# Tuning a nanobody against a Methylobacterium DUF6894 protein

The starting design was a 119-residue nanobody that set all three of its binding loops, the CDRs, against the strands and a neighboring helix of a DUF6894 family protein from Methylobacterium. Every structure and verdict on binding here came from prediction, and none from experiment.

Target sequence: MPRYFFHFRDDHGSLGHVDTVLPDSGAARLAAIKMMGKVLSGEAEKMTLSEMWHLEVVDGAEAPVFALQIHSTSTGRNRRLAN

Starting nanobody: QVQLVESGGGLVQPGGSLRLSCAASGSIDNILRIGWYRQAPGEQRESVASMNVRGRADYADSVKGRFTISRDNAKNTVALQMNSLKPEDTAVYYCHAVVFEAPDLIEYWGQGTQVTVSS

In silico complex, binder last:
Amino acid sequence: MPRYFFHFRDDHGSLGHVDTVLPDSGAARLAAIKMMGKVLSGEAEKMTLSEMWHLEVVDGAEAPVFALQIHSTSTGRNRRLAN
Amino acid sequence: QVQLVESGGGLVQPGGSLRLSCAASGSIDNILRIGWYRQAPGEQRESVASMNVRGRADYADSVKGRFTISRDNAKNTVALQMNSLKPEDTAVYYCHAVVFEAPDLIEYWGQGTQVTVSS
């Protein structure tokens, strides 16, 4: 089974990376979407909010397989928090 | 798998200080977020302080300016410095970690350590 590499980041930088073997690129895309859903669910409980999330999936040859970007927009916000 | 072990709880007078420590072991390379929750008797467990992989800290409003979370990557520990303690800070304090374990994201909890601030 192929190995897939998952890279997570937000508008402040890298949040981590992991890899695993999966049957195919469809399974890798599904895993990526499910993991990002859990990241966002945990974020809902915090008072501090990232404005952008990015997940990139590559295979063992570093070829792109899937990418997901999520943006949030808050009306009335005047500045971005640094970190 | 990740294991979390808390230490540093105890009895302290109001206005005093305590330092909690959490030692993380196992498959800890992919921690997204690590921090502290607390639960007083009859209350819901609440987030106190947390830190992401980049060292950005988030605090509950009730502890801002009094508590400081810090990380020692060489020892794989996270500490909570608690100053100006109040009776309302009395609770069991839990270490909590969110870890990427592809294809999943898993939460881990420590056993808890009691903090008691006598009035």
């Amino acid at each position: 089974m192929p190995r897939y590499f998952f890279h997570f980041r937000d508008d402040h930088g890298s949040l981590g990376h992991v890899d695993t073997v999966l049957p195919d690129s469809g399974a890798a895309r599904l895993a990526a979407i499910k993991m990002m859903g859990k990241v966002l669910s945990g974020e809902a409980e915090k008072m501090t909010l990232s404005e952008m999330w990015h997940l990139e999936v590559v295979d063992g040859a570093e070829a792109p397989v899937f990418a997901l970007q999520i943006h949030s927009t808050s009306t009335g916000r005047n500045r971005r928090l640094a970190n | 798998q990740v294991q979390l072990v808390e230490s540093g709880g105890g009895l302290v007078q109001p206005g005093g200080s305590l330092r909690l420590s959490c030692a993380a072991s196992g498959s800890i390379d992919n921690i997204l977020r690590i921090g502290w929750y607390r639960q007083a008797p009859g209350e819901q467990r609440e987030s106190v302080a947390s830190m992401n992989v980049r060292g950005r800290a988030d605090y509950a409003d009730s502890v801002k300016g009094r508590f400081t979370i810090s990380r020692d990557n060489a020892k794989n520990t996270v500490a909570l410095q608690m100053n100006s303690l109040k009776p309302e800070d009395t609770a069991v304090y839990y270490c909590h970690a969110v870890v990427f374990e592809a294809p999943d994201l898993i939460e881990y909890w420590g056993q808890g350590t009691q903090v008691t601030v006598s009035s």

Numbering runs sequentially along each chain, without an antibody scheme. In CDR1, Asn30 rested on target Val18, and Leu32 on target Leu15 and Val39. In CDR2, Val53 also met Leu15, while Arg54 formed a salt bridge with target Asp10. CDR3 placed Phe100 against target Phe8, Val18 and Val39, and paired Asp104 with target Lys38. Each variant was built from and compared with the incumbent, the best design up to that point.

## The CDR2 flank and the hydrophobic center

D58N removed the charge from a CDR2 aspartate that only grazed target Thr48. The change was computed to be unfavorable. The variant had no reliable docked position, and so faint an original contact did not explain why.

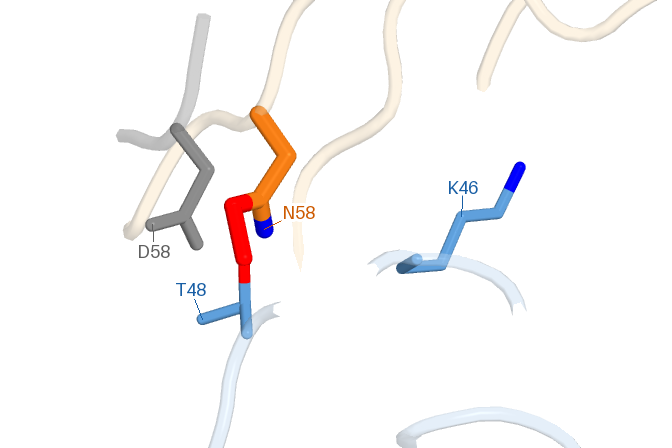
D58N beside target Lys46 and Thr48, with the old side chain gray, the new one orange and target residues blue. Only one of the repeated predictions is pictured each time, with dashes for its possible hydrogen bonds; the text follows the consensus of the predictions, so the two can differ.

L32Y and F100V altered two residues that shared target Val39, with Leu32 also touching Leu15 and Phe100 reaching Phe8 and Val18. Together they were predicted to diminish binding. No dependable complex emerged. Valine may have been too small to replace the ring, although the two changes were not separated.

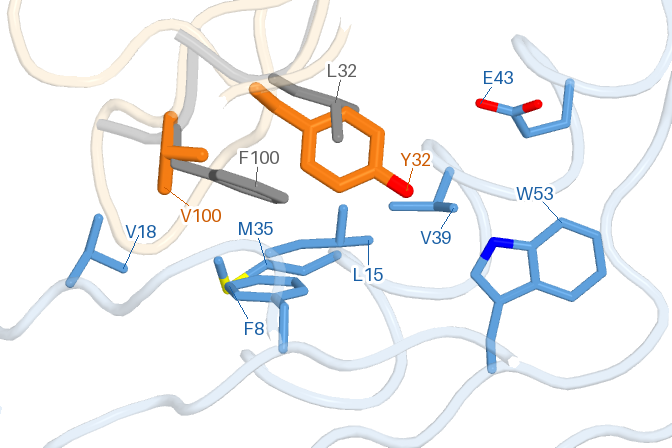
L32Y and F100V among target Phe8, Leu15, Val18 and Val39.

## The strand edge and the tip of CDR3

N30S shortened the CDR1 residue lying on target Val18. This was computed to be unfavorable, and the starting design remained the incumbent. With the variant's placement uncertain, lost packing was only a possible cause.

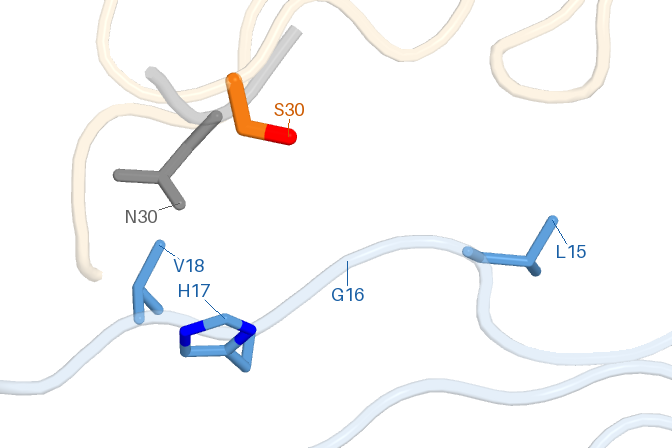
N30S near target His17 and Val18.

The next variant combined N30S with P103A, replacing a CDR3 proline that brushed target Thr20, Ala31 and Met35. The pair was predicted to boost binding, and both changes were carried forward. Ser30 hydrogen-bonded to the backbone of target His17, and Ala103 settled on target Leu22. Binder Arg56 and Ala102 lost some packing. Since N30S alone had fared worse, P103A made the difference in this background, perhaps because removing proline's backbone constraint let the nanobody seat differently.

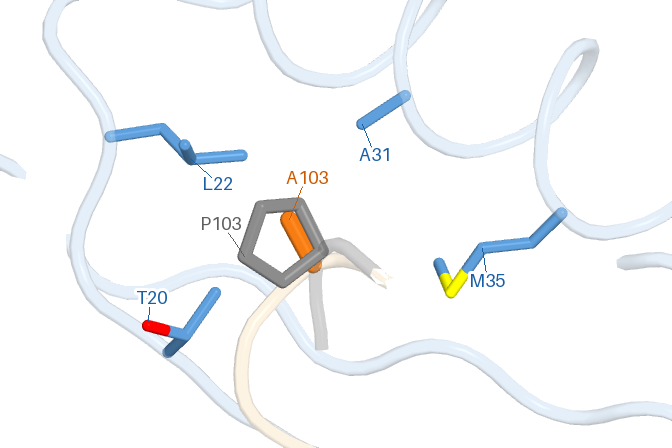
P103A beside target Thr20, Leu22, Ala31 and Met35.

## CDR2 and the patch around target Leu15

R56K swapped one positive side chain for another where arginine skimmed target Thr48, Leu49, Ser50 and Asn83. It was computed to be favorable and joined the incumbent. Lys56 only just reached Leu49, and binder Arg54 lost its hydrogen bond to the target's His12 backbone, so the contacts left the gain unexplained.

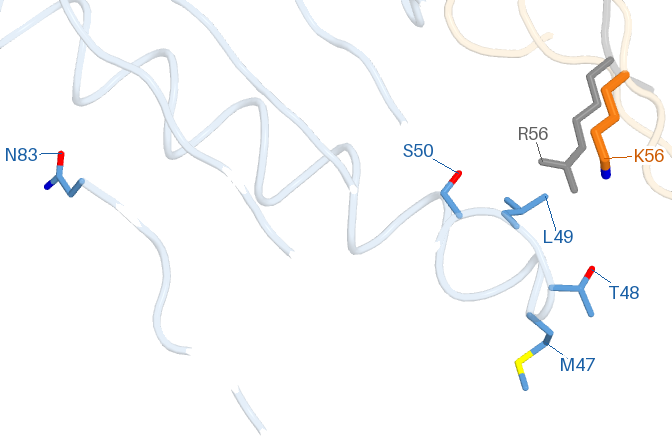
R56K near target Thr48, Leu49, Ser50 and Asn83.

R54Y replaced the arginine that paired with target Asp10, lay against His12 and Gly13, and hydrogen-bonded to the backbone of Gly13 and Ser14. Predicted binding was greatly diminished. No convincing arrangement was found, suggesting that tyrosine could not make up for those polar links with these particular neighbors.

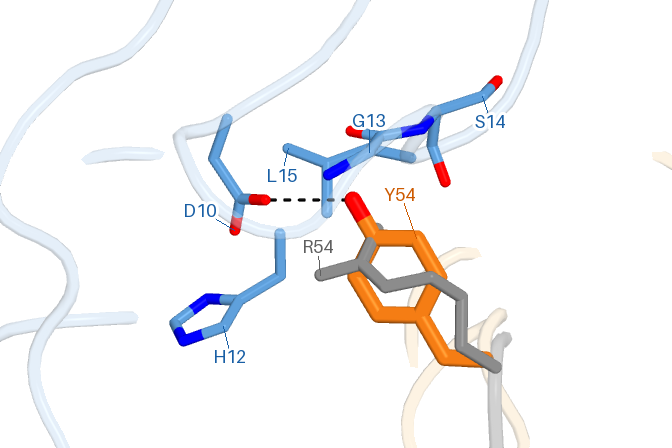
R54Y beside target Asp10, His12, Gly13 and Ser14.

D58F and D104V turned two aspartates hydrophobic: Asp58, which by now leaned on target Lys46, and Asp104, the partner of target Lys38. The combination was computed to be strongly unfavorable. The nanobody could not be placed with confidence, plausibly because it had given up negative charges beside two target lysines.

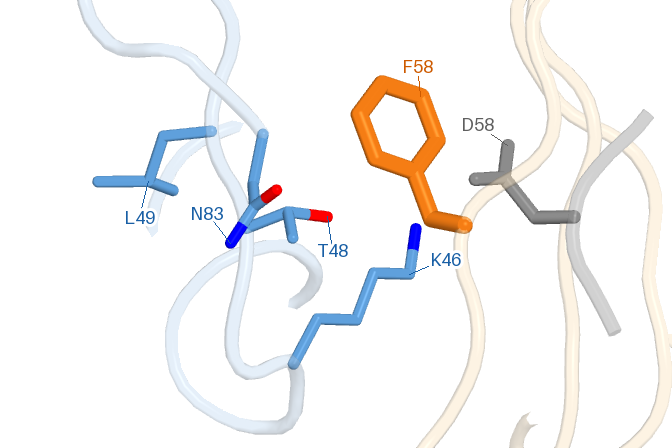
D58F near target Lys46 and Thr48.

L32Y, V53S and R54Y then came together. Leu32 had spanned target Leu15 and Val39, Val53 had rested on Leu15, and Arg54 had held Asp10 and the adjoining turn. This variant was predicted to boost binding and became the incumbent.

Tyr32 kept leucine's packing and added hydrogen bonds to the target's Val39 backbone and to both the backbone and side chain of Glu43. Ser53 stayed on target Leu15 while bonding to the Ser14 backbone. Tyr54 hydrogen-bonded to target Asp10 and lay across Asp10, His12, Gly13 and Leu15. Tyrosine offers a broad ring with a polar tip, which probably suited this mixed surface. No single change could take the credit, but the contrast with R54Y alone showed that its effect depended on its companions.

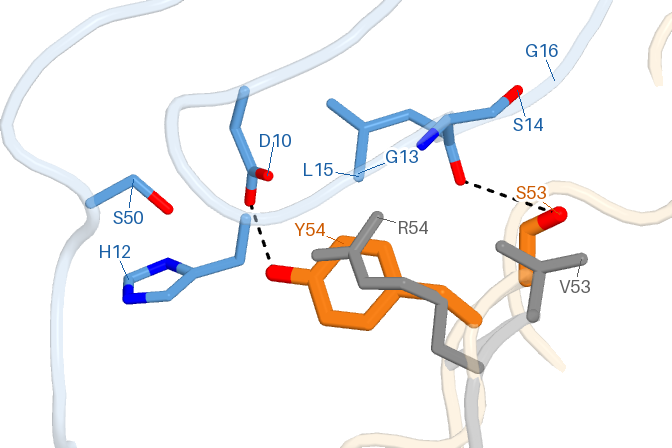
R54Y and V53S against target Asp10, His12, Gly13, Ser14 and Leu15.

## The rim and the CDR1 contact with the helix

I34T, K56R and E101R involved peripheral residues: Ile34 and Lys56 had no lasting target contact, and Glu101 grazed target Val18. The result was computed to be roughly neutral, so the incumbent stayed. Thr34 remained out of contact, while Arg56 and Arg101 brushed target Thr48 and Val18, respectively. Binder Asp29 gained contacts with target Val18 and Asp19 but approached the latter's like charge, and binder Arg33 lost target Glu43 and Lys46. Gains and losses may have canceled.

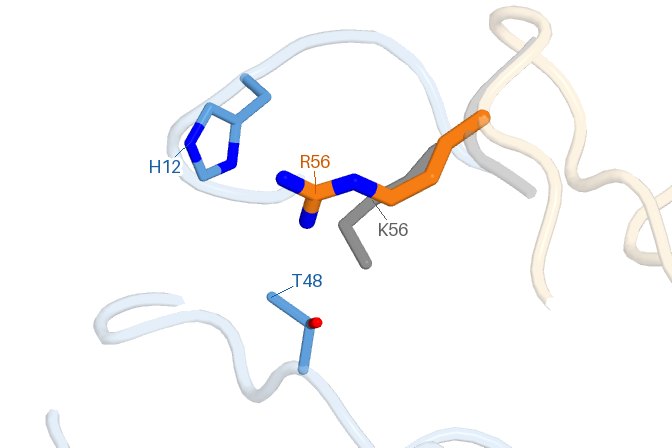
K56R near target His12 and Thr48.

Y32I, S53L and Y59L put aliphatic side chains in place of Tyr32, bonded to the target helix, Ser53, bonded to target Ser14, and Tyr59, which had no regular partner. A large drop in binding was predicted. No trustworthy pose remained. Neither isoleucine nor leucine has a hydroxyl, so lost hydrogen bonds at 32 and 53 were a likely contributor.

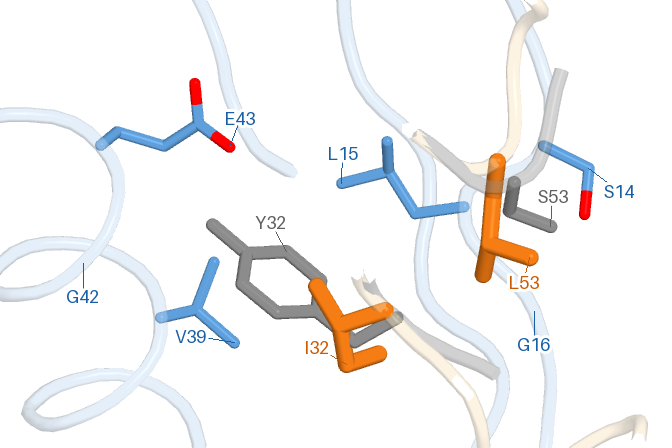
Y32I and S53L among target Ser14, Leu15, Val39 and Glu43.

E101R alone reversed the charge of the residue skimming target Val18. Predicted binding was essentially unchanged, and the variant was not adopted. Arg101 touched Val18 just as lightly, while binder Arg33 traded target Glu43 for Glu45. Position 101 seemed too marginal for this reversal to matter.

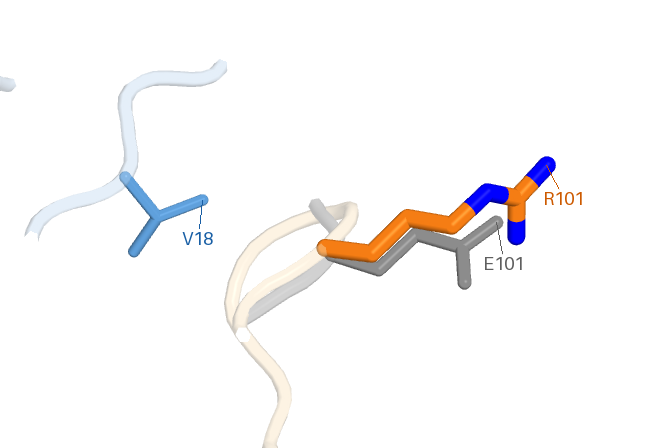
E101R beside target Val18.

Y32F removed the hydroxyl from the tyrosine linked to target Val39 and Glu43. With it came A102K and A103S, at alanines lightly touching the area around target Thr20. The set was computed to be highly unfavorable. The nanobody shifted, with Phe32 lying on target Phe8, Leu15, Gly16, His17 and Val39 but making no hydrogen bonds. Lys102 found no stable partner, Ser103 kept only faint contacts, and binder Ser30 and Ser53 lost their bonds to the target backbone. The hydroxyl may have fixed the orientation, though the CDR3 changes could also have mattered.

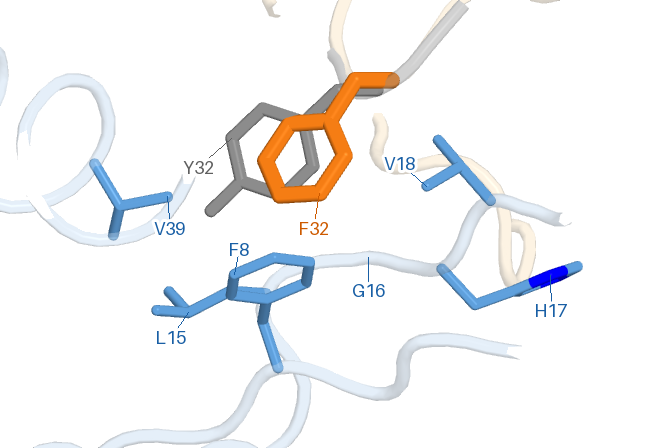
Y32F near target Phe8, Leu15, His17 and Val39, with the old binder laid onto the new pose.

## CDR3 along the helix

D104I replaced only the aspartate paired with target Lys38. It was predicted to diminish binding sharply. Ile104 rested on target Lys34 instead, and in CDR1, Ser30 and Tyr32 lost their hydrogen bonds to the target backbone. The salt bridge apparently helped position the whole interface, a job that hydrophobic contact did not take over.

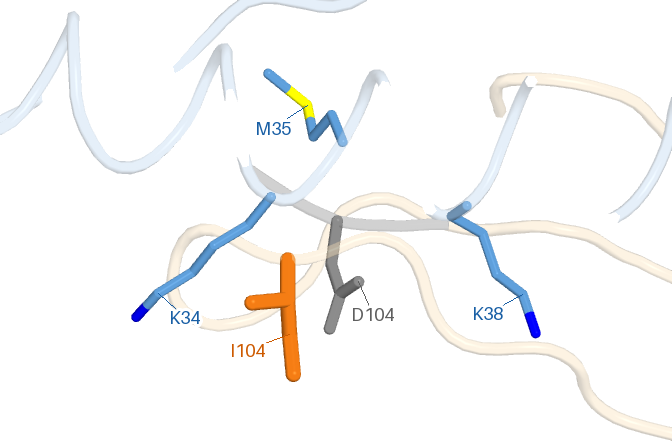
D104I beside target Lys34, Met35 and Lys38.

A102P introduced a ring where alanine had just reached target Val18 and Thr20. The calculation rated this unfavorable. Pro102 pressed on Thr20, and binder Tyr32 gained packing on target Glu43, so the contacts did not account for the decline. Proline may have restricted the loop awkwardly.

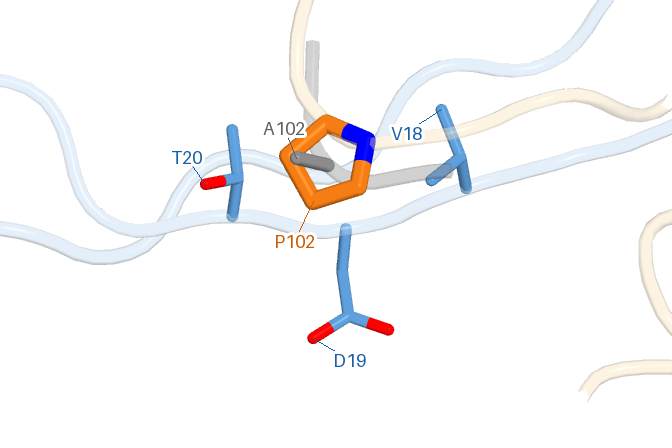
A102P near target Val18, Asp19 and Thr20.

F100V and D104G shrank both the ring covering target Phe8, Gly16, Val18 and Val39 and the acid facing target Lys38. They were computed to be very unfavorable. In a displaced pose, Val100 met target Val18, Thr20 and Met35, while Gly104 hardly touched Met35. Binder Tyr32 moved onto target Phe8 and Val18 and lost its bonds to the helix backbone, perhaps occupying space the phenylalanine had vacated.

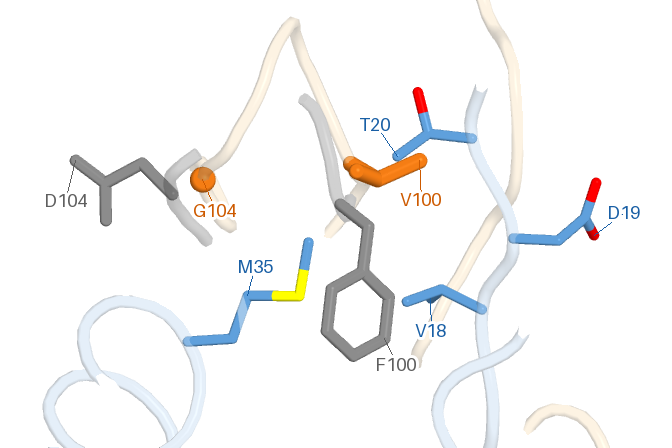
F100V and D104G near target Val18, Thr20 and Met35, with the old binder laid onto the new pose.

E101R was paired with E107D, changing one glutamate at the fringe of target Val18 and another with no persistent contact. The computed effect was about neutral, and neither was kept. Arg101 still grazed Val18 and Asp107 stayed clear, consistent with minor roles. Binder Arg33 lost its contacts with target Glu43 and Lys46 without an evident net cost.

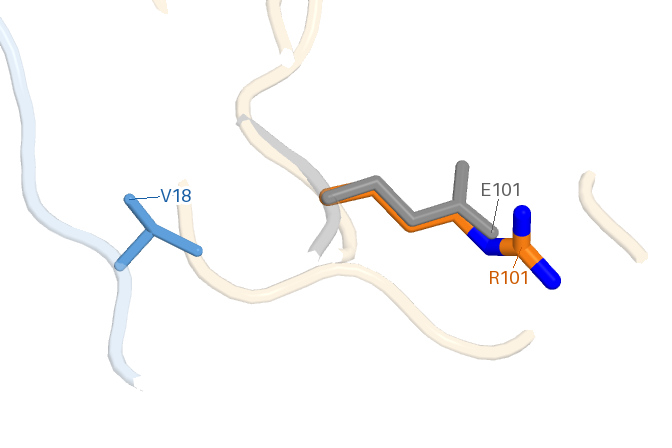
E101R next to target Val18.

E101D and A102D placed adjacent aspartates where the old residues had brushed target Val18 and, for Ala102, Thr20. Binding was predicted to diminish markedly. Neither aspartate held a target contact, and binder Arg33 lost its salt bridge to target Glu43. That loss had been tolerated before, so extra negative charge near a largely nonpolar surface, or an altered loop shape, was a likelier cause.

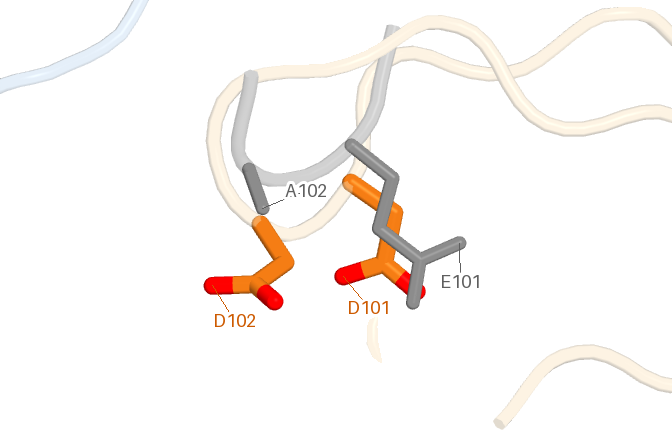
E101D and A102D, with the old binder laid onto the new pose and no target residue near enough to draw.

## The aromatic contacts

Y32R, F100S and A102V replaced Tyr32 on target Leu15, Val39 and Glu43, Phe100 on the patch around target Phe8, and the lightly engaged Ala102. This variant was computed to be deeply unfavorable. It yielded no credible docking, probably because a charged side chain and a small polar one covered the hydrophobic center poorly.

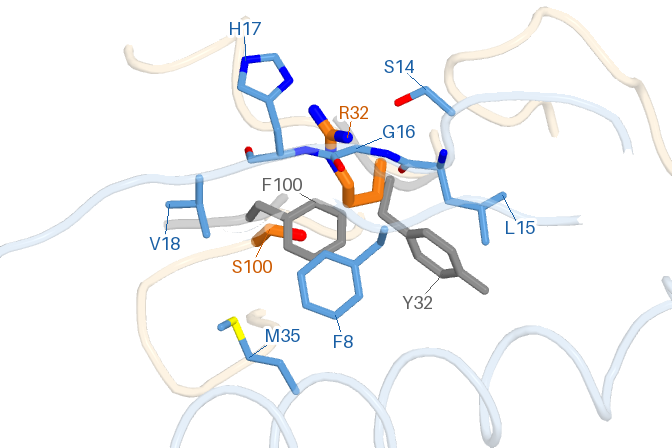
Y32R and F100S near target Phe8, Leu15 and Val18, with the variant laid onto the earlier design's pose.

D29F, S50Y and Y54E changed binder Asp29 and Ser50, which skimmed target His17 and Lys46 respectively, and Tyr54, which bonded to target Asp10. The prediction was for greatly diminished binding. Neither new ring found a lasting contact. The nanobody moved, Glu54 hydrogen-bonded to target Ser14 and His17, and binder Tyr32 lost its bonds to the helix backbone. Repulsion between Glu54 and target Asp10 may have driven the shift, but that change was not isolated.

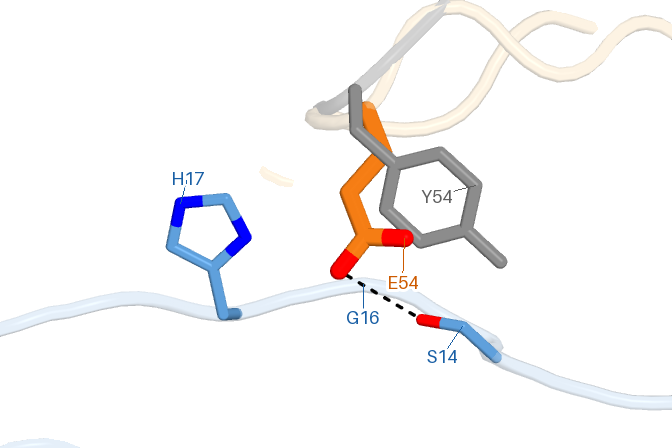
Y54E beside target Ser14, Gly16 and His17, with the old binder laid onto the new pose.

## The interface as a whole

The best design carried N30S, L32Y, V53S, R54Y, R56K and P103A. Its interface was modelled with confidence, and its predicted binding far exceeded that of the start.

Final nanobody: QVQLVESGGGLVQPGGSLRLSCAASGSIDSIYRIGWYRQAPGEQRESVASMNSYGKADYADSVKGRFTISRDNAKNTVALQMNSLKPEDTAVYYCHAVVFEAADLIEYWGQGTQVTVSS

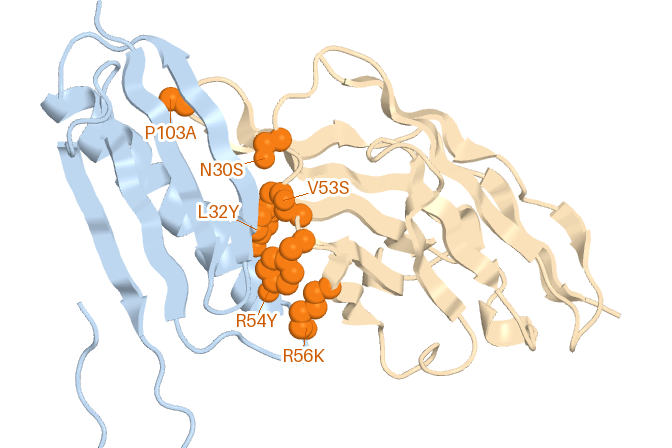
The whole final complex, with the target pale blue, the binder pale orange and side chains that differ from the start as orange spheres.

The predictions favored a hydrophobic center held in place by polar contacts. Phe100 covered target Phe8, Val18 and Val39, Leu105 lay along target Lys38 and Val39, and Tyr32 joined packing on target Leu15 and Val39 to hydrogen bonds with the helix. Small hydroxyl side chains at 30 and 53 reached the target backbone at His17 and Ser14. Target Asp10 was met by a hydrogen-bond donor at 54, with tyrosine favored only alongside Tyr32 and Ser53. The clearest single requirement was the acid at 104 facing target Lys38. At the rim, lysine was preferred at 56 and alanine at 103, while 101 tolerated arginine.

The predictions argued against removing the acid at 104 or 58 and against proline at 102. On the weaker evidence of combined changes, they also disfavored shrinking Phe100, stripping the hydroxyl from Tyr32, adding charge at 102, or setting an acid at 54 opposite target Asp10.